# Fitting a helical minibinder to a GNAT acetyltransferase

This site on an acetyltransferase (GNAT) family protein from Lentzea posed a problem of mixed chemistry. Aromatic and aliphatic side chains lay among charged groups and exposed loop backbone, so a binder had to cover greasy surface without leaving polar atoms stranded. A 94-residue minibinder was modified against it in successive rounds, each starting from the best design so far, called the parent sequence. All structures and binding effects described here were computed, not measured.

Target sequence: MIKRIDLSDDAVLDEVFTVQRLGYAVEAEIIGFDRIPGLLESRDDLRATQHEFLGYYDEEGLAGAIAFVRTESELDICRMFVHPRAHRRGIASQLIDAAGPAERTIVSTGTKNEPALRLYRKHGFVEIGTREVAPGVSITELVRENH

Starting binder sequence: SRREEARELLREFTEALSERDFDRARDVVRRAEEEGLLEEFVEEMEEAVEALKEEYRKRGLSEEEKRALTYMIFFLAYLEEGVSPEEAVDRLAS

A model of the two together, with the target as the first chain:
């Protein structure tokens, strides 16, 4: 079941915060990553985002979410994450569909993130360029038009 | 330009750190010092750290990218304590 997320509700905020961190989970091979100052978004930072969130819910709770900003001509997919317990169930595809149609939809992902690139290509996104976000690390931007 | 040269050194450094290739990382910092580019190299690294933190918050990072970010932060911290660049790399390796 996909529904709108209301981050003003503290219990909802806590659940989204937890699932996002688990979806971005740090493998335990890097000592000190979780202690990097300013790395982790606070609950207040998450609440203060001006993104719309849609959540996929199952019997165990929030299984994934998509965040986006909609303007009059564009839908900008800003975040997407899936709880590790719910991988490989097509949740990300369903969230993309639920974000709905737009004259132009944009998304970016890491240039080396083949699973995400394949997912977006399946949804009609076309790669339009790459950008180095830091020396040695690039993202690929994709666009879908008239969907 | 000095900035472009520093960015190229930093690209090599990022790749070395992501692979835990500390011999290569040490070579990069030695070259940055020898070419008089250490200040620019550090400035580019500070910018890269902030960009990577933001990218992590948006979409996460691969394990290799997380590794590079972590090592850059510790490297910069060692330099702020007055540790030499080559010794800072040695400390990352330990």
């Amino acid at each position: 079941m996909i529904k709108r997320i209301d981050l003003s509700d503290d219990a909802v905020l806590d659940e989204v915060f937890t699932v996002q961190r688990l979806g971005y989970a740090v493998e335990a091979e890097i000592i000190g990553f979780d202690r990097i100052p300013g790395l982790l978004e606070s609950r207040d930072d998450l609440r203060a985002t001006q993104h719309e969130f849609l959540g996929y819910y199952d019997e165990e709770g929030l299984a994934g979410a998509i965040a986006f900003v909609r303007t009059e001509s564009e839908l900008d997919i800003c975040r997407m994450f899936v709880h590790p317990r719910a991988h490989r169930r097509g949740i990300a595809s369903q969230l993309i569909d639920a974000a709905g149609p737009a004259e132009r939809t944009i998304v970016s992902t890491g240039t080396k993130n083949e699973p995400a690139l394949r997912l977006y290509r399946k949804h009609g996104f076309v790669e339009i360029g790459t950008r180095e976000v830091a020396p040695g690390v690039s993202i690929t931007e994709l666009v879908r038009e008239n969907h | 330009s000095r900035r472009e040269e520093a960015r190229e050194l930093l690209r090599e450094f990022t790749e070395a750190l992501s692979e835990r290739d500390f011999d290569r990382a040490r070579d990069v910092v030695r070259r940055a010092e020898e070419e008089g580019l250490l200040e620019e190299f550090v400035e580019e690294m500070e910018e890269a750290v902030e960009a990577l933190k933001e990218e992590y918050r948006k979409r996460g990072l691969s394990e290799e990218e997380k590794r590079a970010l972590t090592y850059m932060i510790f490297f910069l911290a060692y330099l702020e304590e007055g540790v030499s660049p080559e010794e800072a790399v040695d400390r990352l390796a330990s």

## Binder helices 3 and 4 beside the target helix

Round 1 made the substitution Y56H in binder helix 3, and predicted binding was reduced. The tyrosine had rested against target Y24, F33, L39 and L40. Histidine is smaller and more polar, and may have covered these residues less well, but the variant could not be placed reliably on the target, so its contacts were unknown. The starting design remained the parent sequence.

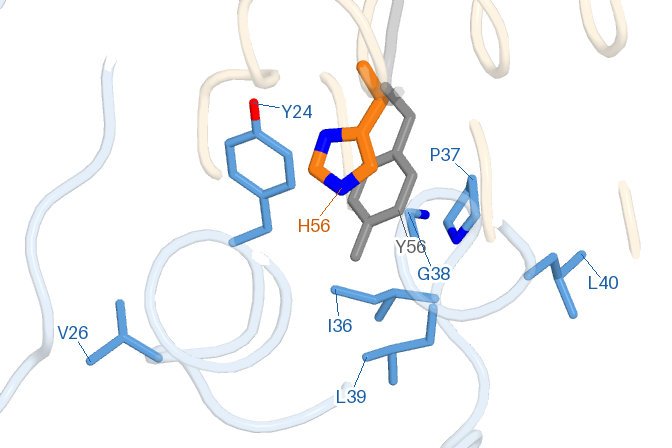
Y56H near target Y24, L39 and L40, with the old side chain in gray, the new one in orange and target residues in blue. These views use one predicted model apiece and draw its polar contacts as dashes; a bond that most other predictions lack is treated as absent in the text.

Round 2 introduced E63W in binder helix 4, and predicted binding was improved. The glutamate had hydrogen-bonded to the backbone of target E27 but also held its negative charge near that residue's own. Tryptophan lay against target E27 and I30, plausibly relieving repulsion while covering nonpolar surface.

The binder also shifted. Its Y56 gained a hydrogen bond to target E27 and its E55 reached target I139, while the hydrogen bonds from binder K53 and K58 were lost. E63W was carried forward.

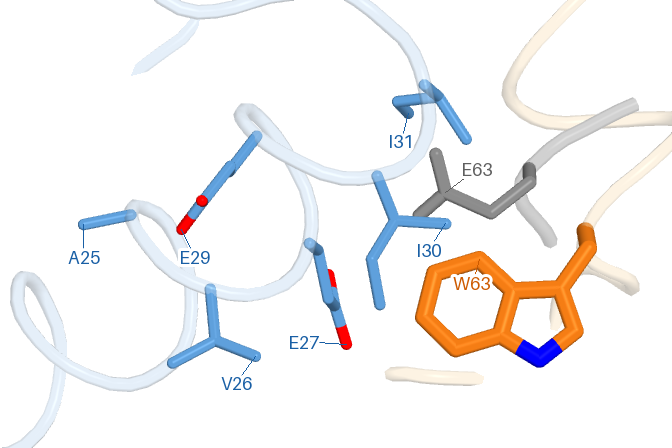
E63W beside target E27, I30 and I31.

Round 3 tested R57Y+W63E, which left predicted binding essentially unchanged. Binder R57 had hydrogen-bonded to the backbone of target L39. Tyrosine instead touched target Q20, Y24, L40, E41 and R79, with hydrogen bonds to Y24 and E41. Meanwhile, the restored binder E63 again faced the like charge of target E27. The tyrosine's broader contacts may have offset the loss of tryptophan, so a neutral pair need not mean that both substitutions were neutral. The parent sequence kept R57 and W63.

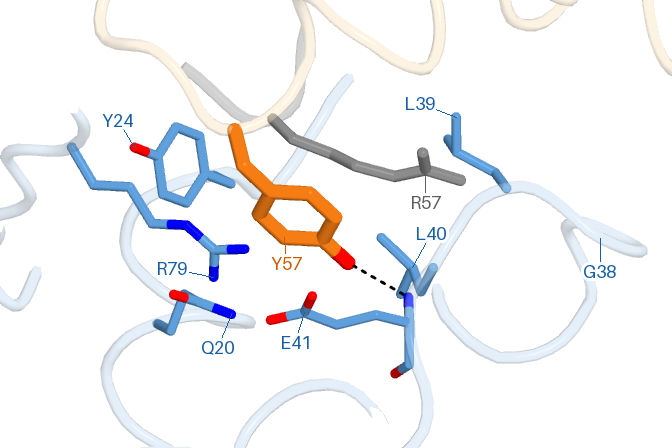
R57Y among target Q20, Y24, L40, E41 and R79.

In round 4, T70I in helix 4 was predicted to be helpful. Threonine had touched target F33 and I36, whereas isoleucine met I31 and F33. Both side chains are beta-branched, but isoleucine is entirely nonpolar, which probably suited this greasy patch. Binder R67 also gained contact with target I31, and binder E65 with target K112. T70I joined E63W in the parent sequence.

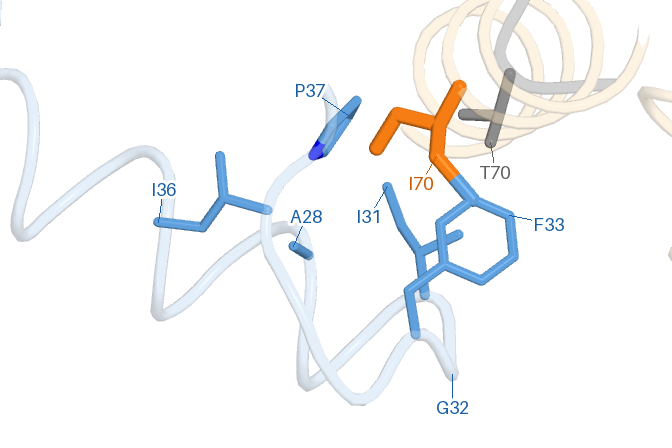
T70I next to target I31, F33 and I36.

## The binder's connecting loop and helix 3

Round 5 placed S62T in the loop before helix 4, and predicted binding was much weaker. Serine had sat against target K112, while threonine touched N113. The binder moved, losing the salt bridge from its R7 to target E132 and the hydrogen bond from its Y56 to target E27. An added methyl group looks conservative, but branching so close to the backbone may have been hard for this loop to accommodate. S62 stayed.

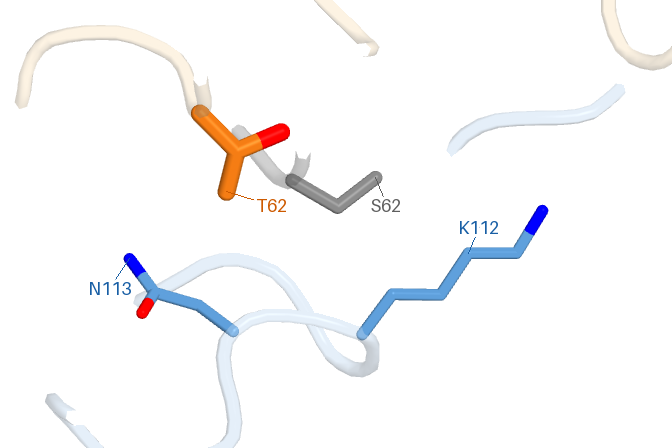
S62T alongside target K112 and N113.

Round 6 tried Y56K, which was far inferior by the score. In the parent sequence, the tyrosine lay against target Y24 and E27 and hydrogen-bonded to the latter. Lysine instead bonded to the backbone of target L40 and formed a salt bridge with target D45. In this altered pose, binder L52 left target V137 and the R7 salt bridge broke. The new ion pairing apparently could not replace what the aromatic ring had supported, and Y56 was retained.

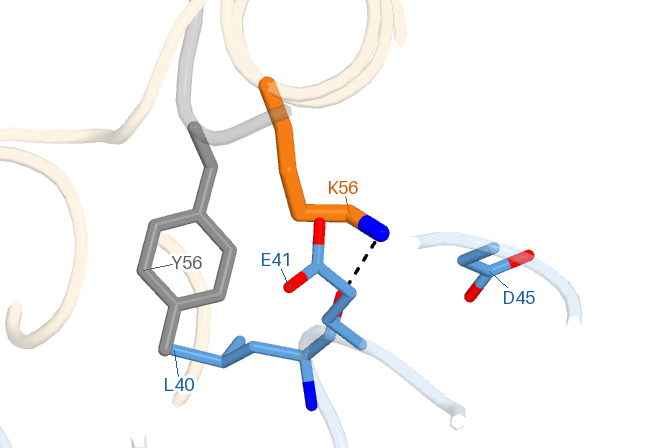
Y56K near target L40, E41 and D45, with the old binder overlaid on the new pose.

With E55N in round 7, predicted binding was sharply reduced. The glutamate had leaned on target I139, but the shorter, neutral asparagine only grazed target V133. The binder repositioned, and its neighboring Y56 lost its hold on target Y24 and E27. Lost reach, lost charge or asparagine's poor helix propensity could each have contributed. The substitution was dropped.

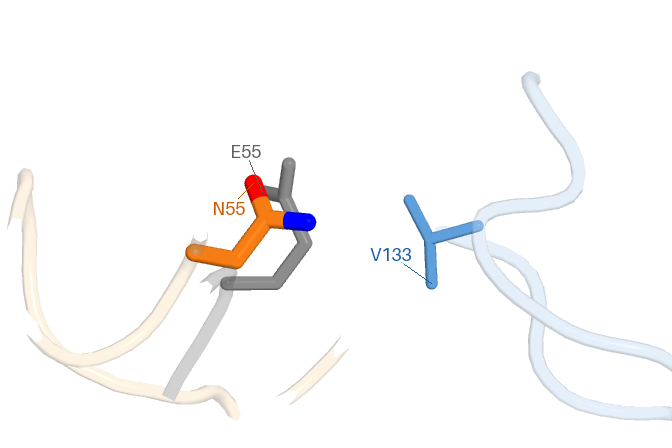
E55N by target V133, with the old binder superimposed on the new pose.

Round 8 examined Y56F, and predicted binding was weaker. Phenylalanine kept the contact with target Y24 but had no hydroxyl to offer target E27. The pose changed too, separating binder R59 from target Y24. Because only the hydroxyl was removed, this comparison suggested that it mattered. Taken with histidine and lysine, it pointed to a preference for a large aromatic ring with a polar tip, and tyrosine stayed.

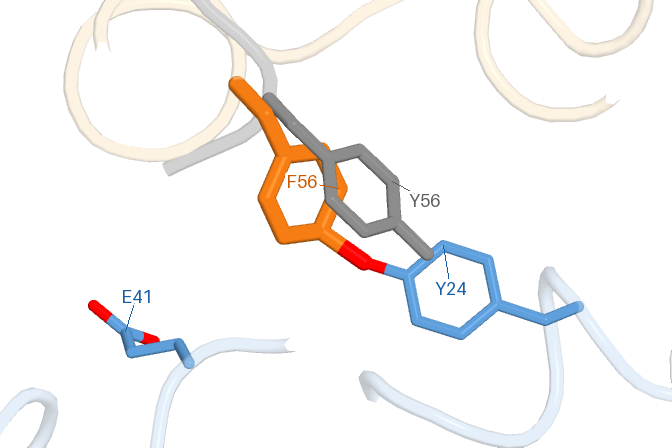
Y56F with target Y24 and E41, the old binder aligned to the new pose.

In round 9, E55F was predicted to be harmful. Phenylalanine preserved the contact with target I139 and added V133, an attractive match on its face. Elsewhere, however, binder R59 lost its salt bridge to target E27 and its contact with target Y24. Extra hydrophobic packing seemed to have come at the expense of other interactions, and it was not adopted.

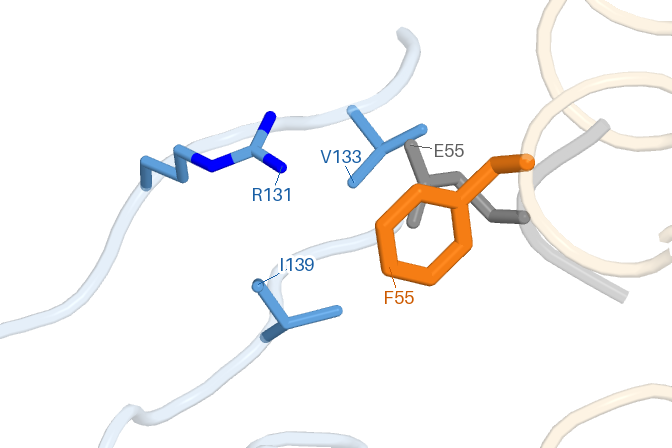
E55F near target R131, V133 and I139, with the old binder overlaid on the new pose.

Round 10 reversed the charge with E55K, and predicted binding was reduced. Lysine touched target V133 in place of I139, and the binder shifted, with its Y56 leaving target Y24. Glutamate had now outperformed an amide, an aromatic and a base, and it remained. The nearby target R131 might have favored a negative charge, although the parent sequence showed no salt bridge between the two.

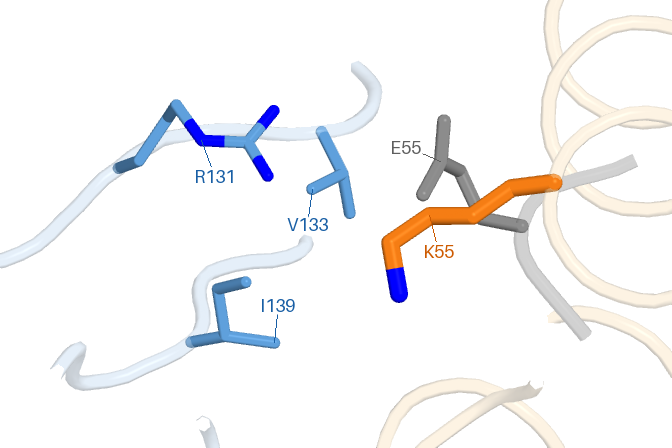
E55K beside target R131, V133 and I139, with the old binder superimposed on the new pose.

## Binder helix 4 and the target's loops

Round 11 made the substitution K66R, which was inferior by the score. Lysine had lain along target E27 and formed a salt bridge with it, whereas arginine settled against target Y24. Binder R59 also lost its bridge to E27, and binder W63 came away from target I30 and I31. The charge was conserved, so the broader shape of arginine's guanidinium group was a likely cause. K66 was kept.

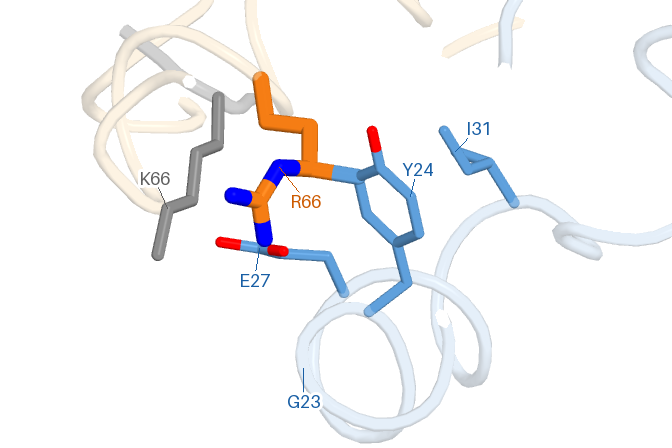
K66R among target Y24, E27 and I31.

Round 12 introduced Y71V, and predicted binding was greatly reduced. Tyrosine had packed against target F33, while valine made no persistent contact with the target. The binder shifted, its E55 leaving target I139 and its Y56 leaving target E27. Valine was probably too short to replace an aromatic contact that helped set the binder's orientation. The parent sequence stood.

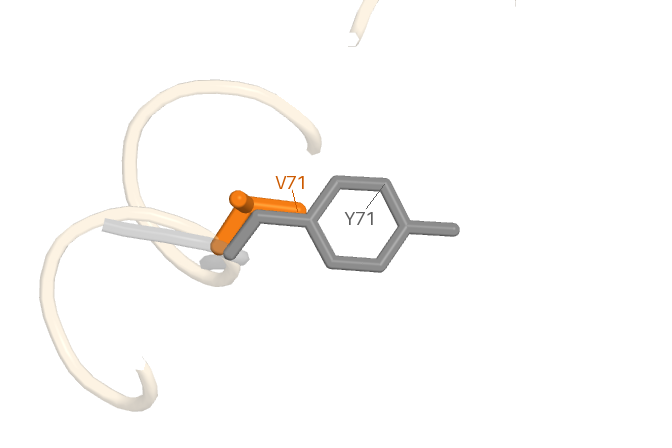
Y71V with the old binder overlaid on the new pose and no target residue near enough to draw.

In round 13, Y71R+F74Y was predicted to be very harmful. Both original rings had touched target F33, and binder F74 had also met target P37. Neither replacement held a stable contact, and the displaced binder again lost its R7 salt bridge and Y56 hydrogen bond. Added polarity may have suited this nonpolar patch poorly, but the damage could not be assigned to either substitution alone. Both were discarded.

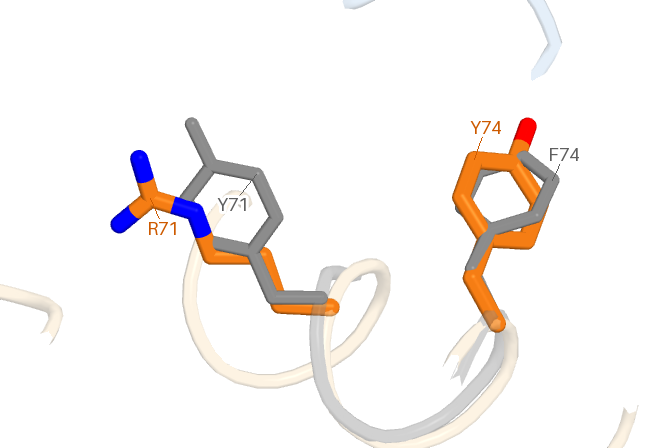
Y71R+F74Y with the old binder aligned to the new pose and no target residue within drawing range.

Round 14 combined E65D+I70T, and predicted binding was stronger. Binder E65 had touched target K112 and V137; the shorter aspartate kept the V137 contact and formed a salt bridge with K112. The restored threonine returned to target F33 and I36, and the backbone of binder R57 gained a hydrogen bond to target R79.

This variant differed from the round 2 design only by E65D, yet it surpassed the round 4 design, which had itself beaten that of round 2. The comparison credited aspartate, perhaps because it placed its charge better, without showing that reverting position 70 helped. Aspartate was never paired with I70. The new parent sequence carried W63, D65 and T70.

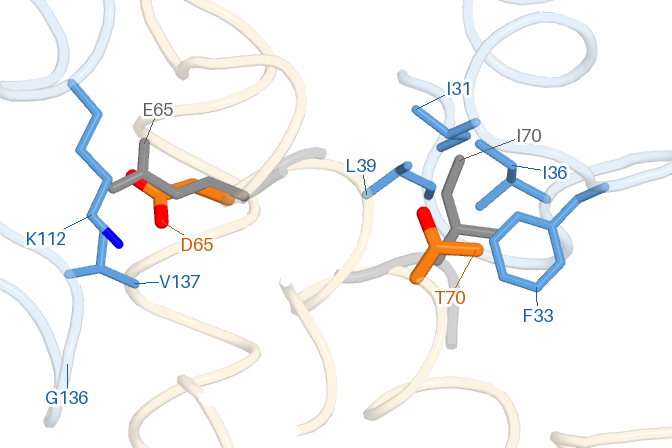
E65D+I70T with target K112, V137, I31, F33 and I36.

With L69F in round 15, predicted binding was weaker. Leucine had rested on target L39, while phenylalanine reached L40 instead. Binder I73 also traded target L39 for P37, and binder R59 lost contact with target R79. The larger, stiffer ring appeared to disturb the fit around L39, so leucine was retained.

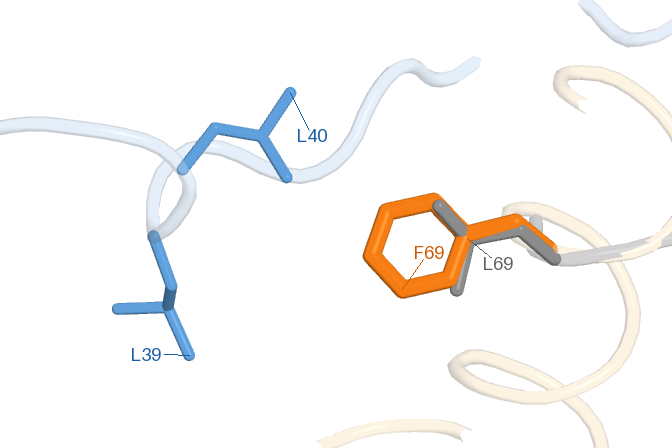
L69F next to target L39 and L40.

Round 16 tested I73F, which was predicted to be harmless but brought no clear gain. Phenylalanine maintained isoleucine's contact with target L39 and added target G38, with no changes elsewhere. There seemed to be more room for a ring here than at binder position 69. The parent sequence kept I73.

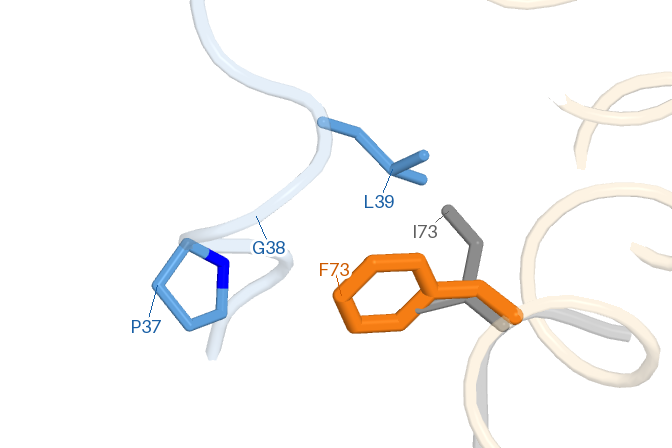
I73F beside target P37, G38 and L39.

## The binder's C-terminus

Round 17 made the substitution S94N, and predicted binding was about the same. Neither serine nor asparagine engaged the target consistently, so an exchange of small polar residues here presumably had little to act on. S94 remained.

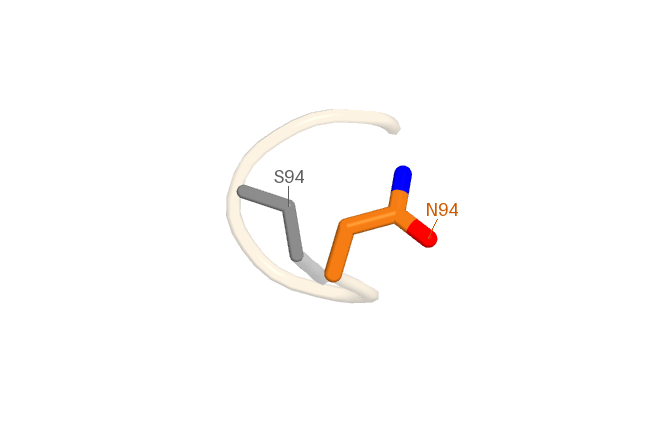
S94N, with no target residue close enough to be shown.

## The interface as a whole

The best design came from round 14 and differed from the start by E63W+E65D. It was far superior to the starting binder by the score, and its interface was predicted with confidence.

Final binder sequence: SRREEARELLREFTEALSERDFDRARDVVRRAEEEGLLEEFVEEMEEAVEALKEEYRKRGLSWEDKRALTYMIFFLAYLEEGVSPEEAVDRLAS

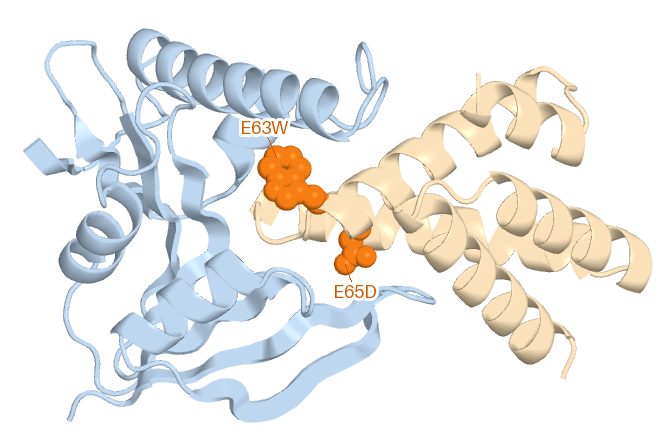
The whole final complex, with the target in pale blue, the binder in pale orange and the E63W and E65D side chains as orange spheres.

The predictions favored a binder that met the target's helix with both aromatic surface and complementary polarity. That meant tyrosine at binder position 56 to touch target Y24 and hydrogen-bond to E27, tryptophan at 63 over target E27 and I30, and binder R59 and K66 to pair with E27's charge. On the other side of the site, they favored aspartate at 65 facing target K112, serine at 62 in the connecting loop, and glutamate at 55 against target V133 and I139.

Along the target's nonpolar loop, the preferred design held binder Y71 and F74 against target F33 and binder L69 against target L39. Binder position 70 accommodated threonine or isoleucine, and 73 accepted isoleucine or phenylalanine. Binder R7 and R11 bridged to target E132, although neither was varied.

The predictions argued against an acid at binder position 63, branching at 62, arginine at 66, a ring at 69 and removal of the ring at 71. More generally, they disfavored substitutions that won a local contact while loosening the network around target Y24 and E27.